Side-chain substitutions in a nanobody against a YchJ family protein

The target is a YchJ family protein from Pedobacter chitinilyticus.

Target sequence: MICSCSSGKPYAQCCEVYHLKEALPQSAELLMRSRYSAYALHLIDYLWDTTHPAKRQLYNKVDMAQWARANHWLKLEIVSAKKHVVEFKAYYQKGLQQYVHHERSQFKKEKEQWYYFSGDHFH

Starting nanobody, numbered sequentially along the chain: QVQLVESGGGLVQAGGSLRLSCAASGLTSSFYTMGWFRQAPGKEREFVAAIWLSGNTNYADSVKGRFTISRDNSKNTQYLQMNSLKPEDTAVYYCAADTRPTGFSPVDFDYWGQGTQVTVSS

The two are predicted to dock like this:
């Protein structure tokens, strides 16, 4: 199966290794792709564990799970990727309506592990 | 244009209570997440409480058990009930809200109020 992160690679050779914790993403872009596919697969603990600890108070696992399950995840487009900053568009469908989430996100690397830190939304 | 307007701040003695309100105007869509932050002089703004559309809540450790956040979706209004107030709770309190049901980013609140002063005297 092609990975839902829109890399064009099979899931088993893309995000699955990160979701099984057999490897760590080595860049902010790889982390972003693995988080998108985690939303599509409802892997809430992975999303929580890859969110920077200082920011976790701004999340609720129950609401993350409800959001992930309420949407049909269509594709991910990486607009640009820099060492600590990834700009992306996430396409999803809720009911019959299609939406685009456009964000420029900050990532931090601590003790060889990348974390999602924050993001600026485009409207 | 969406505006968030805080009210209910003021001066109160330690041990006292205040209830902050935050009303939205110019928006008829439900906010996904609503919350409160505060900033004391010379300090960085810190998280206080958040409430999601589901009704689930989170609180900063420093206010757990003393503060309660709630929301009234029919009025696009959120409330922060502050009990057992301490001098260290003195700050400008900002309400914030986000219309995005998002898990791609932390709730980086899109809308902010102007702030309301809360002063707790010893």
């Amino acid at each position: 199966m092609i990975c839902s992160c829109s890399s064009g690679k099979p899931y088993a050779q893309c995000c699955e290794v990160y979701h099984l914790k057999e490897a760590l993403p080595q860049s902010a872009e790889l982390l972003m792709r693995s988080r998108y596919s985690a939303y599509a697969l409802h892997l809430i603990d992975y999303l929580w564990d890859t969110t920077h600890p200082a920011k976790r108070q701004l999340y609720n696992k129950v609401d993350m799970a409800q959001w992930a399950r309420a949407n049909h995840w269509l594709k991910l487009e990486i607009v640009s990727a820099k060492k600590h900053v990834v700009e992306f568009k996430a396409y999803y469908q809720k009911g019959l309506q299609q939406y685009v989430h456009h964000e420029r996100s900050q990532f931090k690397k601590e003790k060889e592990q990348w974390y999602y830190f924050s993001g600026d939304h485009f409207h | 244009q969406v505006q968030l307007v805080e009210s209910g701040g003021g001066l109160v003695q330690a041990g006292g209570s205040l209830r902050l309100s935050c009303a939205a105007s110019g928006l008829t869509s439900s906010f996904y997440t609503m919350g409160w932050f505060r900033q004391a002089p010379g300090k960085e703004r810190e998280f206080v409480a958040a409430i999601w559309l589901s009704g689930n809540t989170n609180y900063a450790d420093s206010v757990k058990g003393r503060f309660t956040i709630s929301r009234d979706n029919s009025k696009n209004t959120q409330y922060l009930q502050m009990n057992s107030l301490k001098p260290e709770d003195t700050a400008v309190y900002y309400c914030a809200a986000d219309t995005r049901p998002t898990g791609f980013s932390p709730v980086d609140f899109d809308y902010w109020g102007q702030g309301t002063q809360v002063t707790v005297s010893s």

All structures and effects on binding described here come from computation rather than experiment.

1. The first step makes T57->S, D98->R and R100->E in the binder. T57 grazes target N60, D98 has no steady partner, and R100 hydrogen-bonds to target H121. The predicted call is little change, so the starting design remains the running best. R98 brushes target L58, while E100 and S105 make no hydrogen bond to target H121, suggesting that those bonds are dispensable.

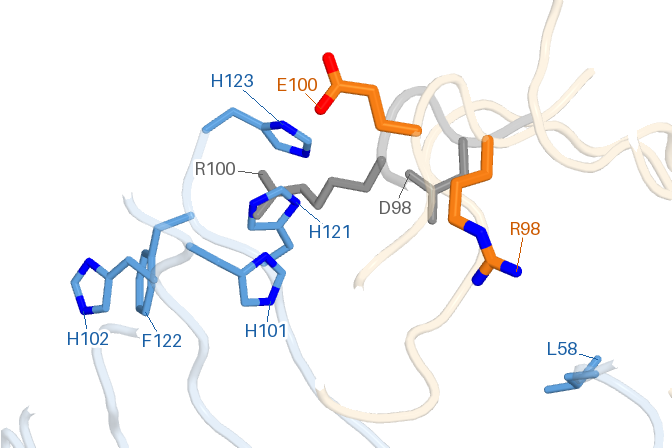
R100->E and D98->R near target L58 and H121, with old side chains gray, new ones orange and target residues blue. Here and below, any dashes link polar atoms that lie close in one sampled model; the text counts only contacts that most of the models share.

2. Y32->K in CDR1 and D108->T in CDR3 replace light contacts, the former with target D63 and W67, the latter with G119. Predictions suggest essentially unchanged binding, and neither is kept. K32 loses contact, T108 stays peripheral, and binder P101 stops packing against target W67, apparently at little cost.

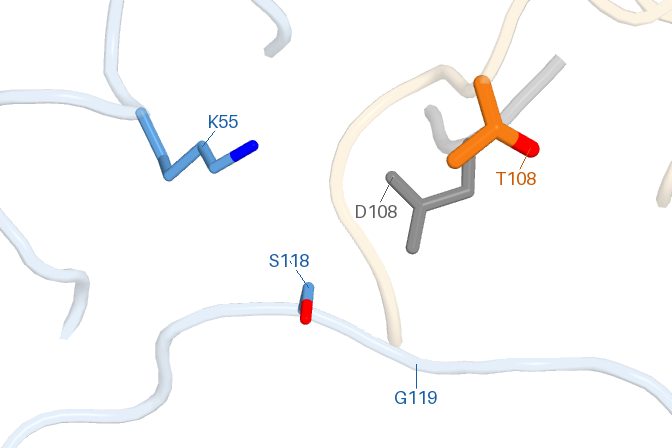
D108->T near target K55, S118 and G119.

3. T102->D and G103->M alter CDR3, where T102 grazes target H121 and the G103 backbone bonds to target Y39. The binder is now expected to grip more tightly, and becomes the running best. D102 rests against target W67, while M103 keeps the backbone bond and covers target D63, M64 and W67. Methionine plausibly fills space that glycine leaves empty, although either substitution may contribute.

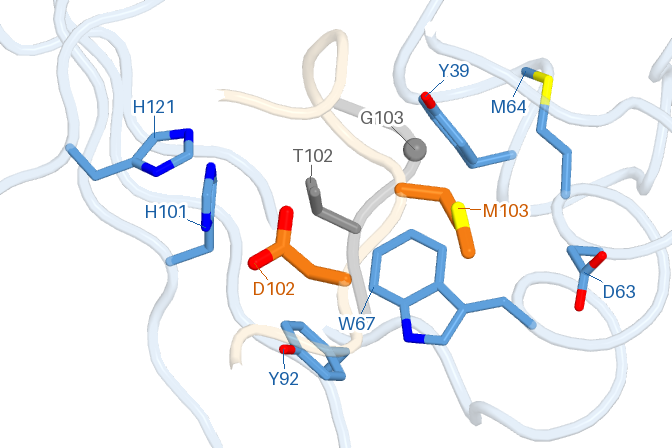
G103->M and T102->D near target Y39, D63, M64 and W67.

4. S54->N, D102->E and S105->T each enlarge a contacting residue. S54 hydrogen-bonds to target D63, D102 meets target W67, and S105 engages target Y116 and H121. The bottom line is much poorer predicted binding, and the variant is dropped. No reliable pose emerges to explain why.

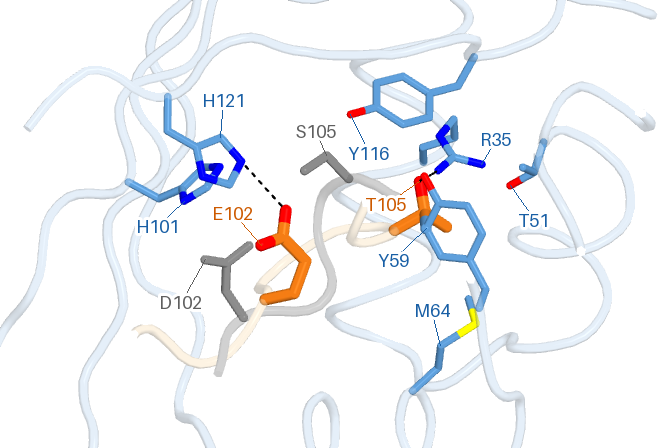
S105->T and D102->E near target Y59, H101, Y116 and H121.

5. Next come binder Y32->S, N58->Y and Y59->L. The tyrosines graze target D63 and Q57 respectively, while N58 in CDR2 bonds to the backbone of target Q57 and Y59. The modelled interface is far less stable, and the running best stands. Losing the asparagine's bonds could matter, but the pose is too uncertain to tell.

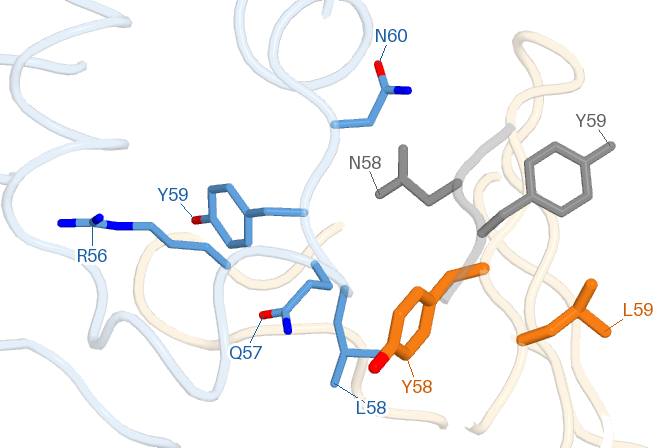
Binder N58->Y and Y59->L near target Q57, Y59 and N60.

6. This step combines D102->T, F104->W and S105->H. Between its two contacting partners in this set, F104 occupies a pocket of target Y39, W67, W73, A90, Y92 and H101. Predicted binding strength shrinks, and nothing is kept. W104 trades several of these contacts for target M32, Y36 and F88, perhaps because its larger ring sits differently. T102 loosens against target W67, and H105 lacks serine's contacts with target Y116 and H121.

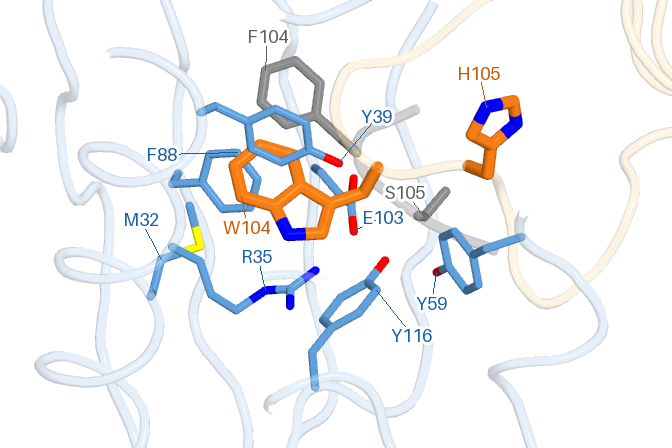
F104->W and S105->H near target M32, Y39, F88 and Y116.

7. T57->A and P101->V change residues that skim target N60 and W67 respectively, and M103->W replaces the methionine lying on target D63, M64 and W67. The prediction is enhanced binding, and all three carry forward. W103 retains those contacts and adds target Y59 and N60. Its broad ring is the likeliest cause, since A57 and V101 remain marginal.

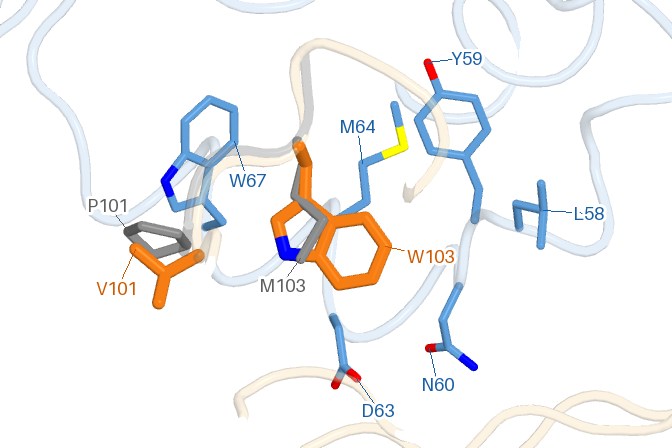
M103->W and P101->V near target Y59, N60, D63, M64 and W67.

8. D102->I and F104->Q replace the contact with target W67 and the pocket's phenyl ring. Calculation suggests far poorer binding, so both are discarded. The pose shifts, with I102 on target M64 and Q104 hydrogen-bonding to target R35. A polar amide probably cannot reproduce the ring's aromatic packing.

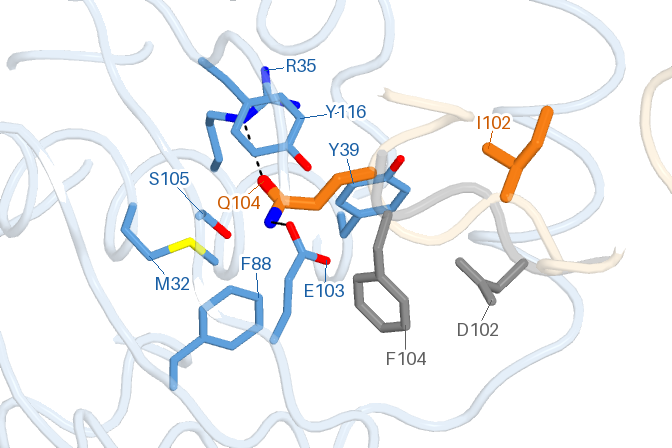
F104->Q and D102->I near target M32, R35, Y39 and Y116.

9. N56->R and W103->R replace a hydrogen-bond partner of target D63 and the ring lying between target Y59 and W67. The binder is expected to grip far more loosely than the running best, which stands. R56 lies against target N60 and V62. R103 keeps the backbone bond but packs against only target W67, suggesting that length cannot replace a broad face.

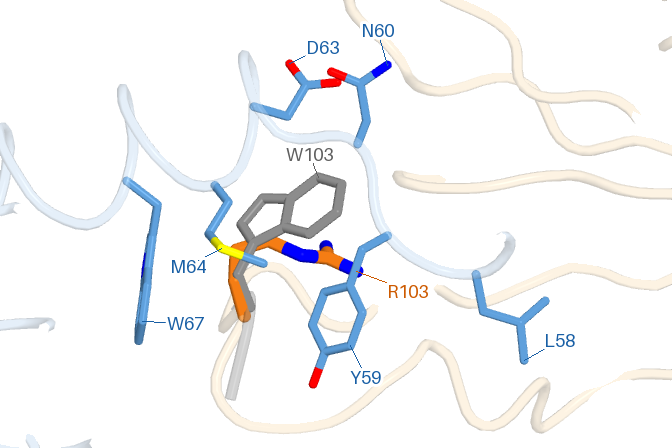
W103->R near target Y59, D63, M64 and W67.

10. R100->Q, P106->G and F109->I follow. R100 bonds to target H121, P106 nestles among target K55, L58, Y59 and Y116, and F109 grazes target L58. Predicted binding is much poorer, and none is retained. Q100 and I109 lose contact, and G106 only brushes target L58 and Y59. Glycine may sacrifice both packing and loop rigidity.

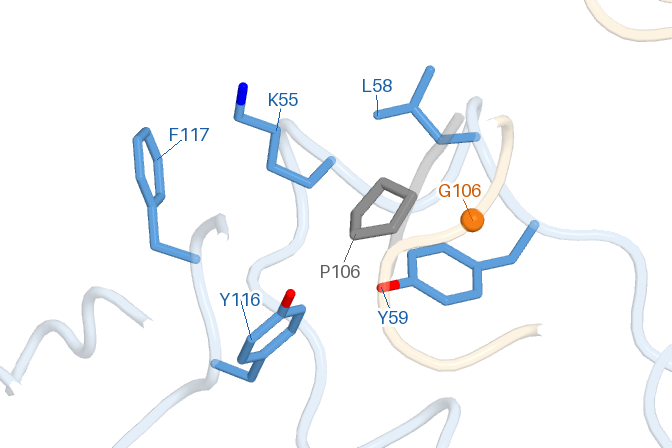
P106->G near target K55, L58, Y59 and Y116.

11. V101->D, S105->I and D108->K come together. V101 skims target W67, S105 engages target Y116 and H121, and D108 has no steady partner. The modelled interface is more stable, giving a new running best. I105 packs against target E103, G119, D120 and H121, while K108 bonds to the target's G119 backbone and forms a salt bridge with D120. Added packing and complementary charge plausibly both help, whereas D101 stays peripheral.

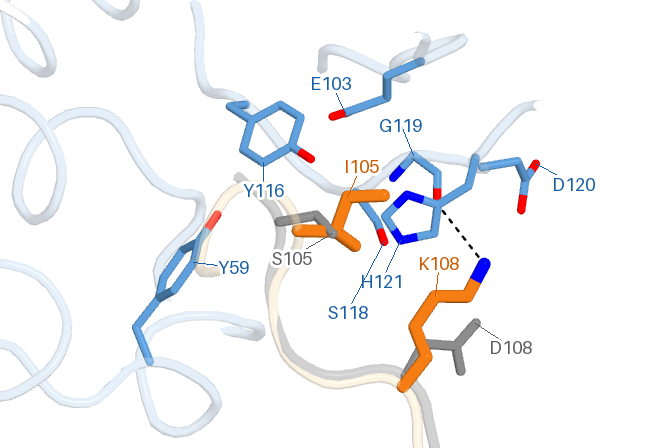
S105->I and D108->K near target E103, G119, D120 and H121.

12. D102->T, W103->G and I105->S restore starting residues at sites touching the target's W67 helix and its strands around E103 and H121. Computed binding strength shrinks sharply, and the reversions are rejected. T102 still meets target W67, but G103 keeps only its backbone bond and S105 makes faint contacts. Lost packing is the likely cause.

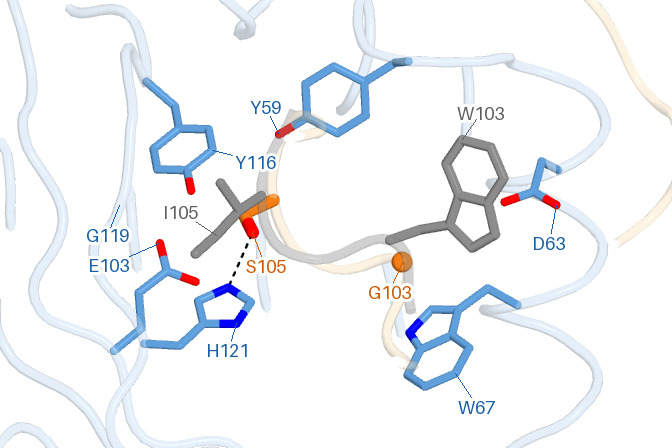
W103->G and I105->S near target D63, W67, E103 and H121.

13. F104->N and P106->I replace the pocket ring and the proline beside target L58 and Y116. The predicted call is greatly reduced binding, and neither is kept. In a shifted pose, N104 merely grazes target W67 and I106 meets target E103, suggesting that the original pair anchors the loop.

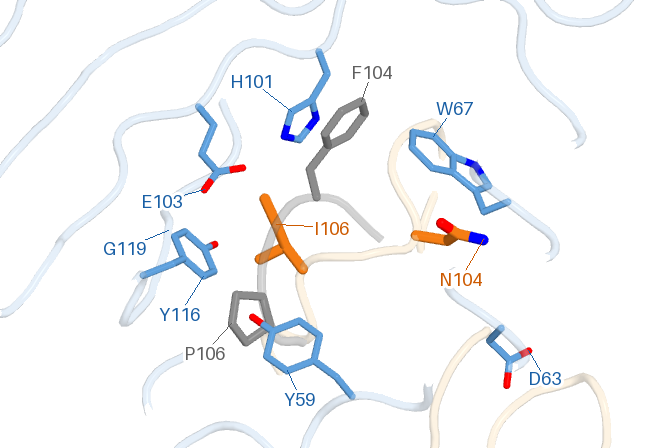
F104->N and P106->I near target W67, E103 and Y116, with the old binder laid onto the new pose.

14. A57->T changes a light contact with target N60, and I105->S replaces the side chain on target E103 and G119 to H121. Modelling suggests poorer binding, so the running best stands. T57 remains marginal, while S105 packs against only target Y116, which points to the loss of isoleucine's bulk.

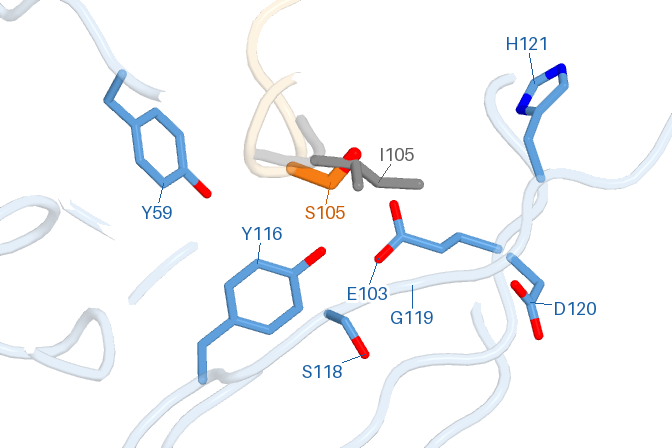
I105->S near target E103, Y116, G119 and H121.

15. Binder Y59->T alters a residue grazing target Q57, and P106->L replaces the nestled proline. The variant is expected to grip far more loosely and is dropped. L106 keeps target Y59 and Y116 but loses K55 and L58, and binder F104 loses a backbone bond. Proline's shape seems to matter more than hydrophobicity alone.

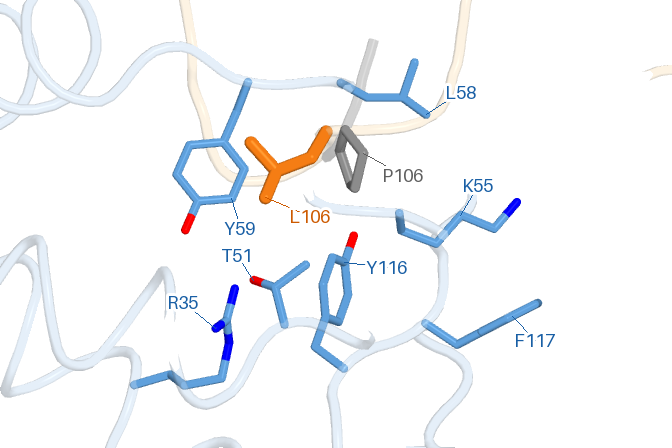
P106->L near target K55, L58, Y59 and Y116.

16. T33->V, at a CDR1 site without steady contact, accompanies W103->G and I105->S, which replace the packing on the target's helix and strands. The result is much poorer predicted binding, and nothing carries forward. V33 remains unengaged, G103 retains only its backbone bond, and S105 meets target Y116. The larger loss than in step 14 implicates the missing tryptophan.

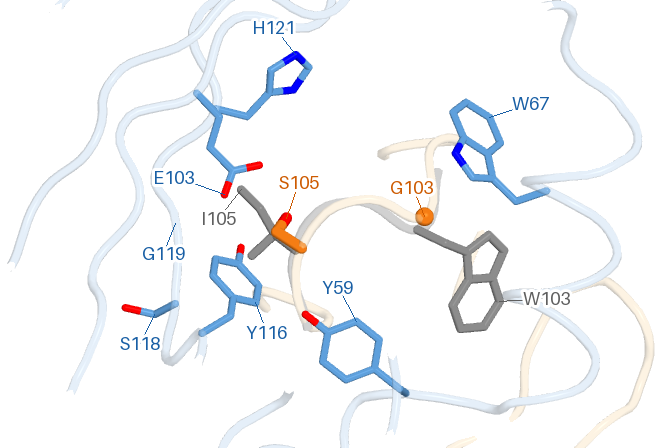
I105->S and W103->G near target W67, E103 and Y116.

17. R100->K, F104->L and P106->L alter the partner of target H121, the pocket ring and the proline. The computed interface is far less stable, leaving the running best unchanged. The pose shifts and K100 disengages, with L104 on target M64 and W67, and L106 on target E103 and G119. The leucines apparently cannot keep the loop seated.

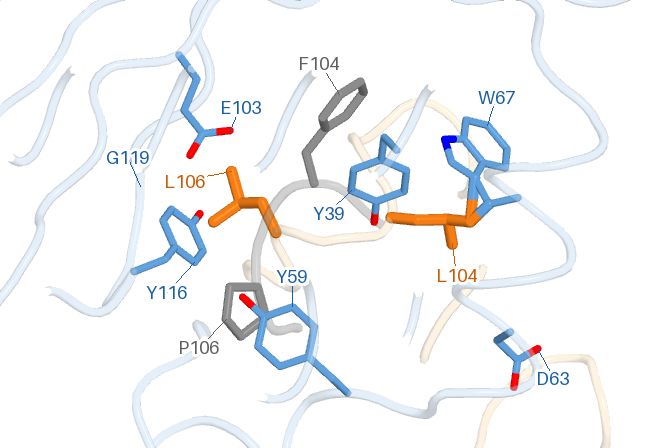
F104->L and P106->L near target Y39, W67, E103 and G119.

18. D102->K, F104->R and P106->K put positive charges at the contact with target W67, the aromatic pocket and the proline site. Predicted binding strength falls steeply, and the variant is rejected. Burying charge is plausibly costly, but no dependable pose supports a specific explanation.

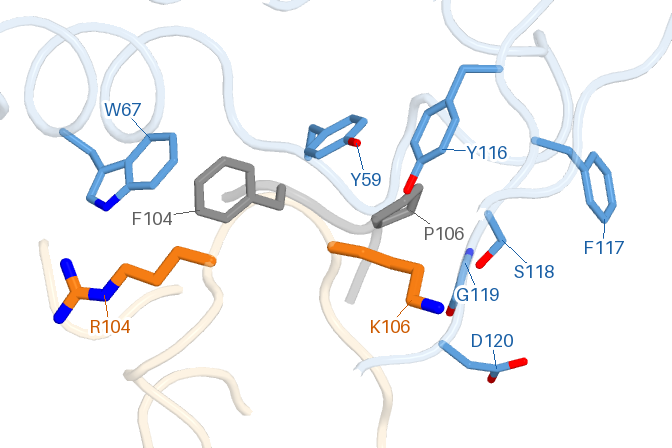
F104->R and P106->K near target Y59, W67 and Y116, with the variant laid onto the earlier design's pose.

The best design overall comes from step 11 and is predicted to bind far better than the start, with a confidently modelled interface. It carries T57->A, P101->D, T102->D, G103->W, S105->I and D108->K.

Final sequence: QVQLVESGGGLVQAGGSLRLSCAASGLTSSFYTMGWFRQAPGKEREFVAAIWLSGNANYADSVKGRFTISRDNSKNTQYLQMNSLKPEDTAVYYCAADTRDDWFIPVKFDYWGQGTQVTVSS

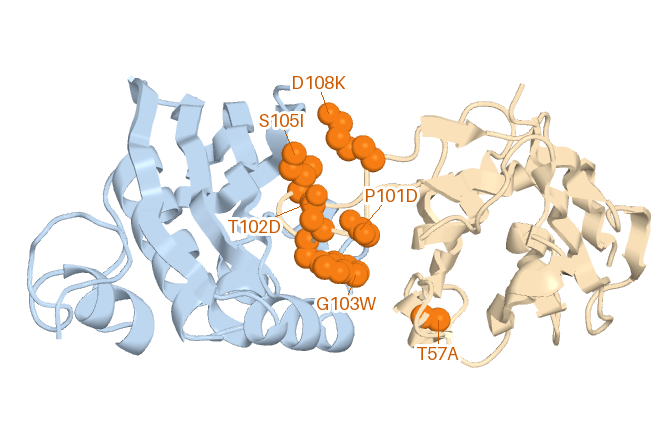
The final complex, with the target pale blue, the binder pale orange and side chains that differ from the start as orange spheres.

The predictions favor an interface carried by binder positions 103 to 106, although every step combines substitutions and individual roles remain inferred. Position 103 suits a broad tryptophan against the target's W67 helix, and 104 a phenylalanine in the aromatic pocket. Position 105 suits a branched, nonpolar isoleucine against the strands, and 106 a proline beside target L58 and Y116. A lysine at 108 complements target D120, while the small polar CDR2 residues S54, N56 and N58 supply hydrogen bonds. Binder positions 32, 57, 98 and 100 appear more tolerant. The predictions disfavor glycine or arginine at 103, a return to serine at 105, and every replacement tried for F104 or P106.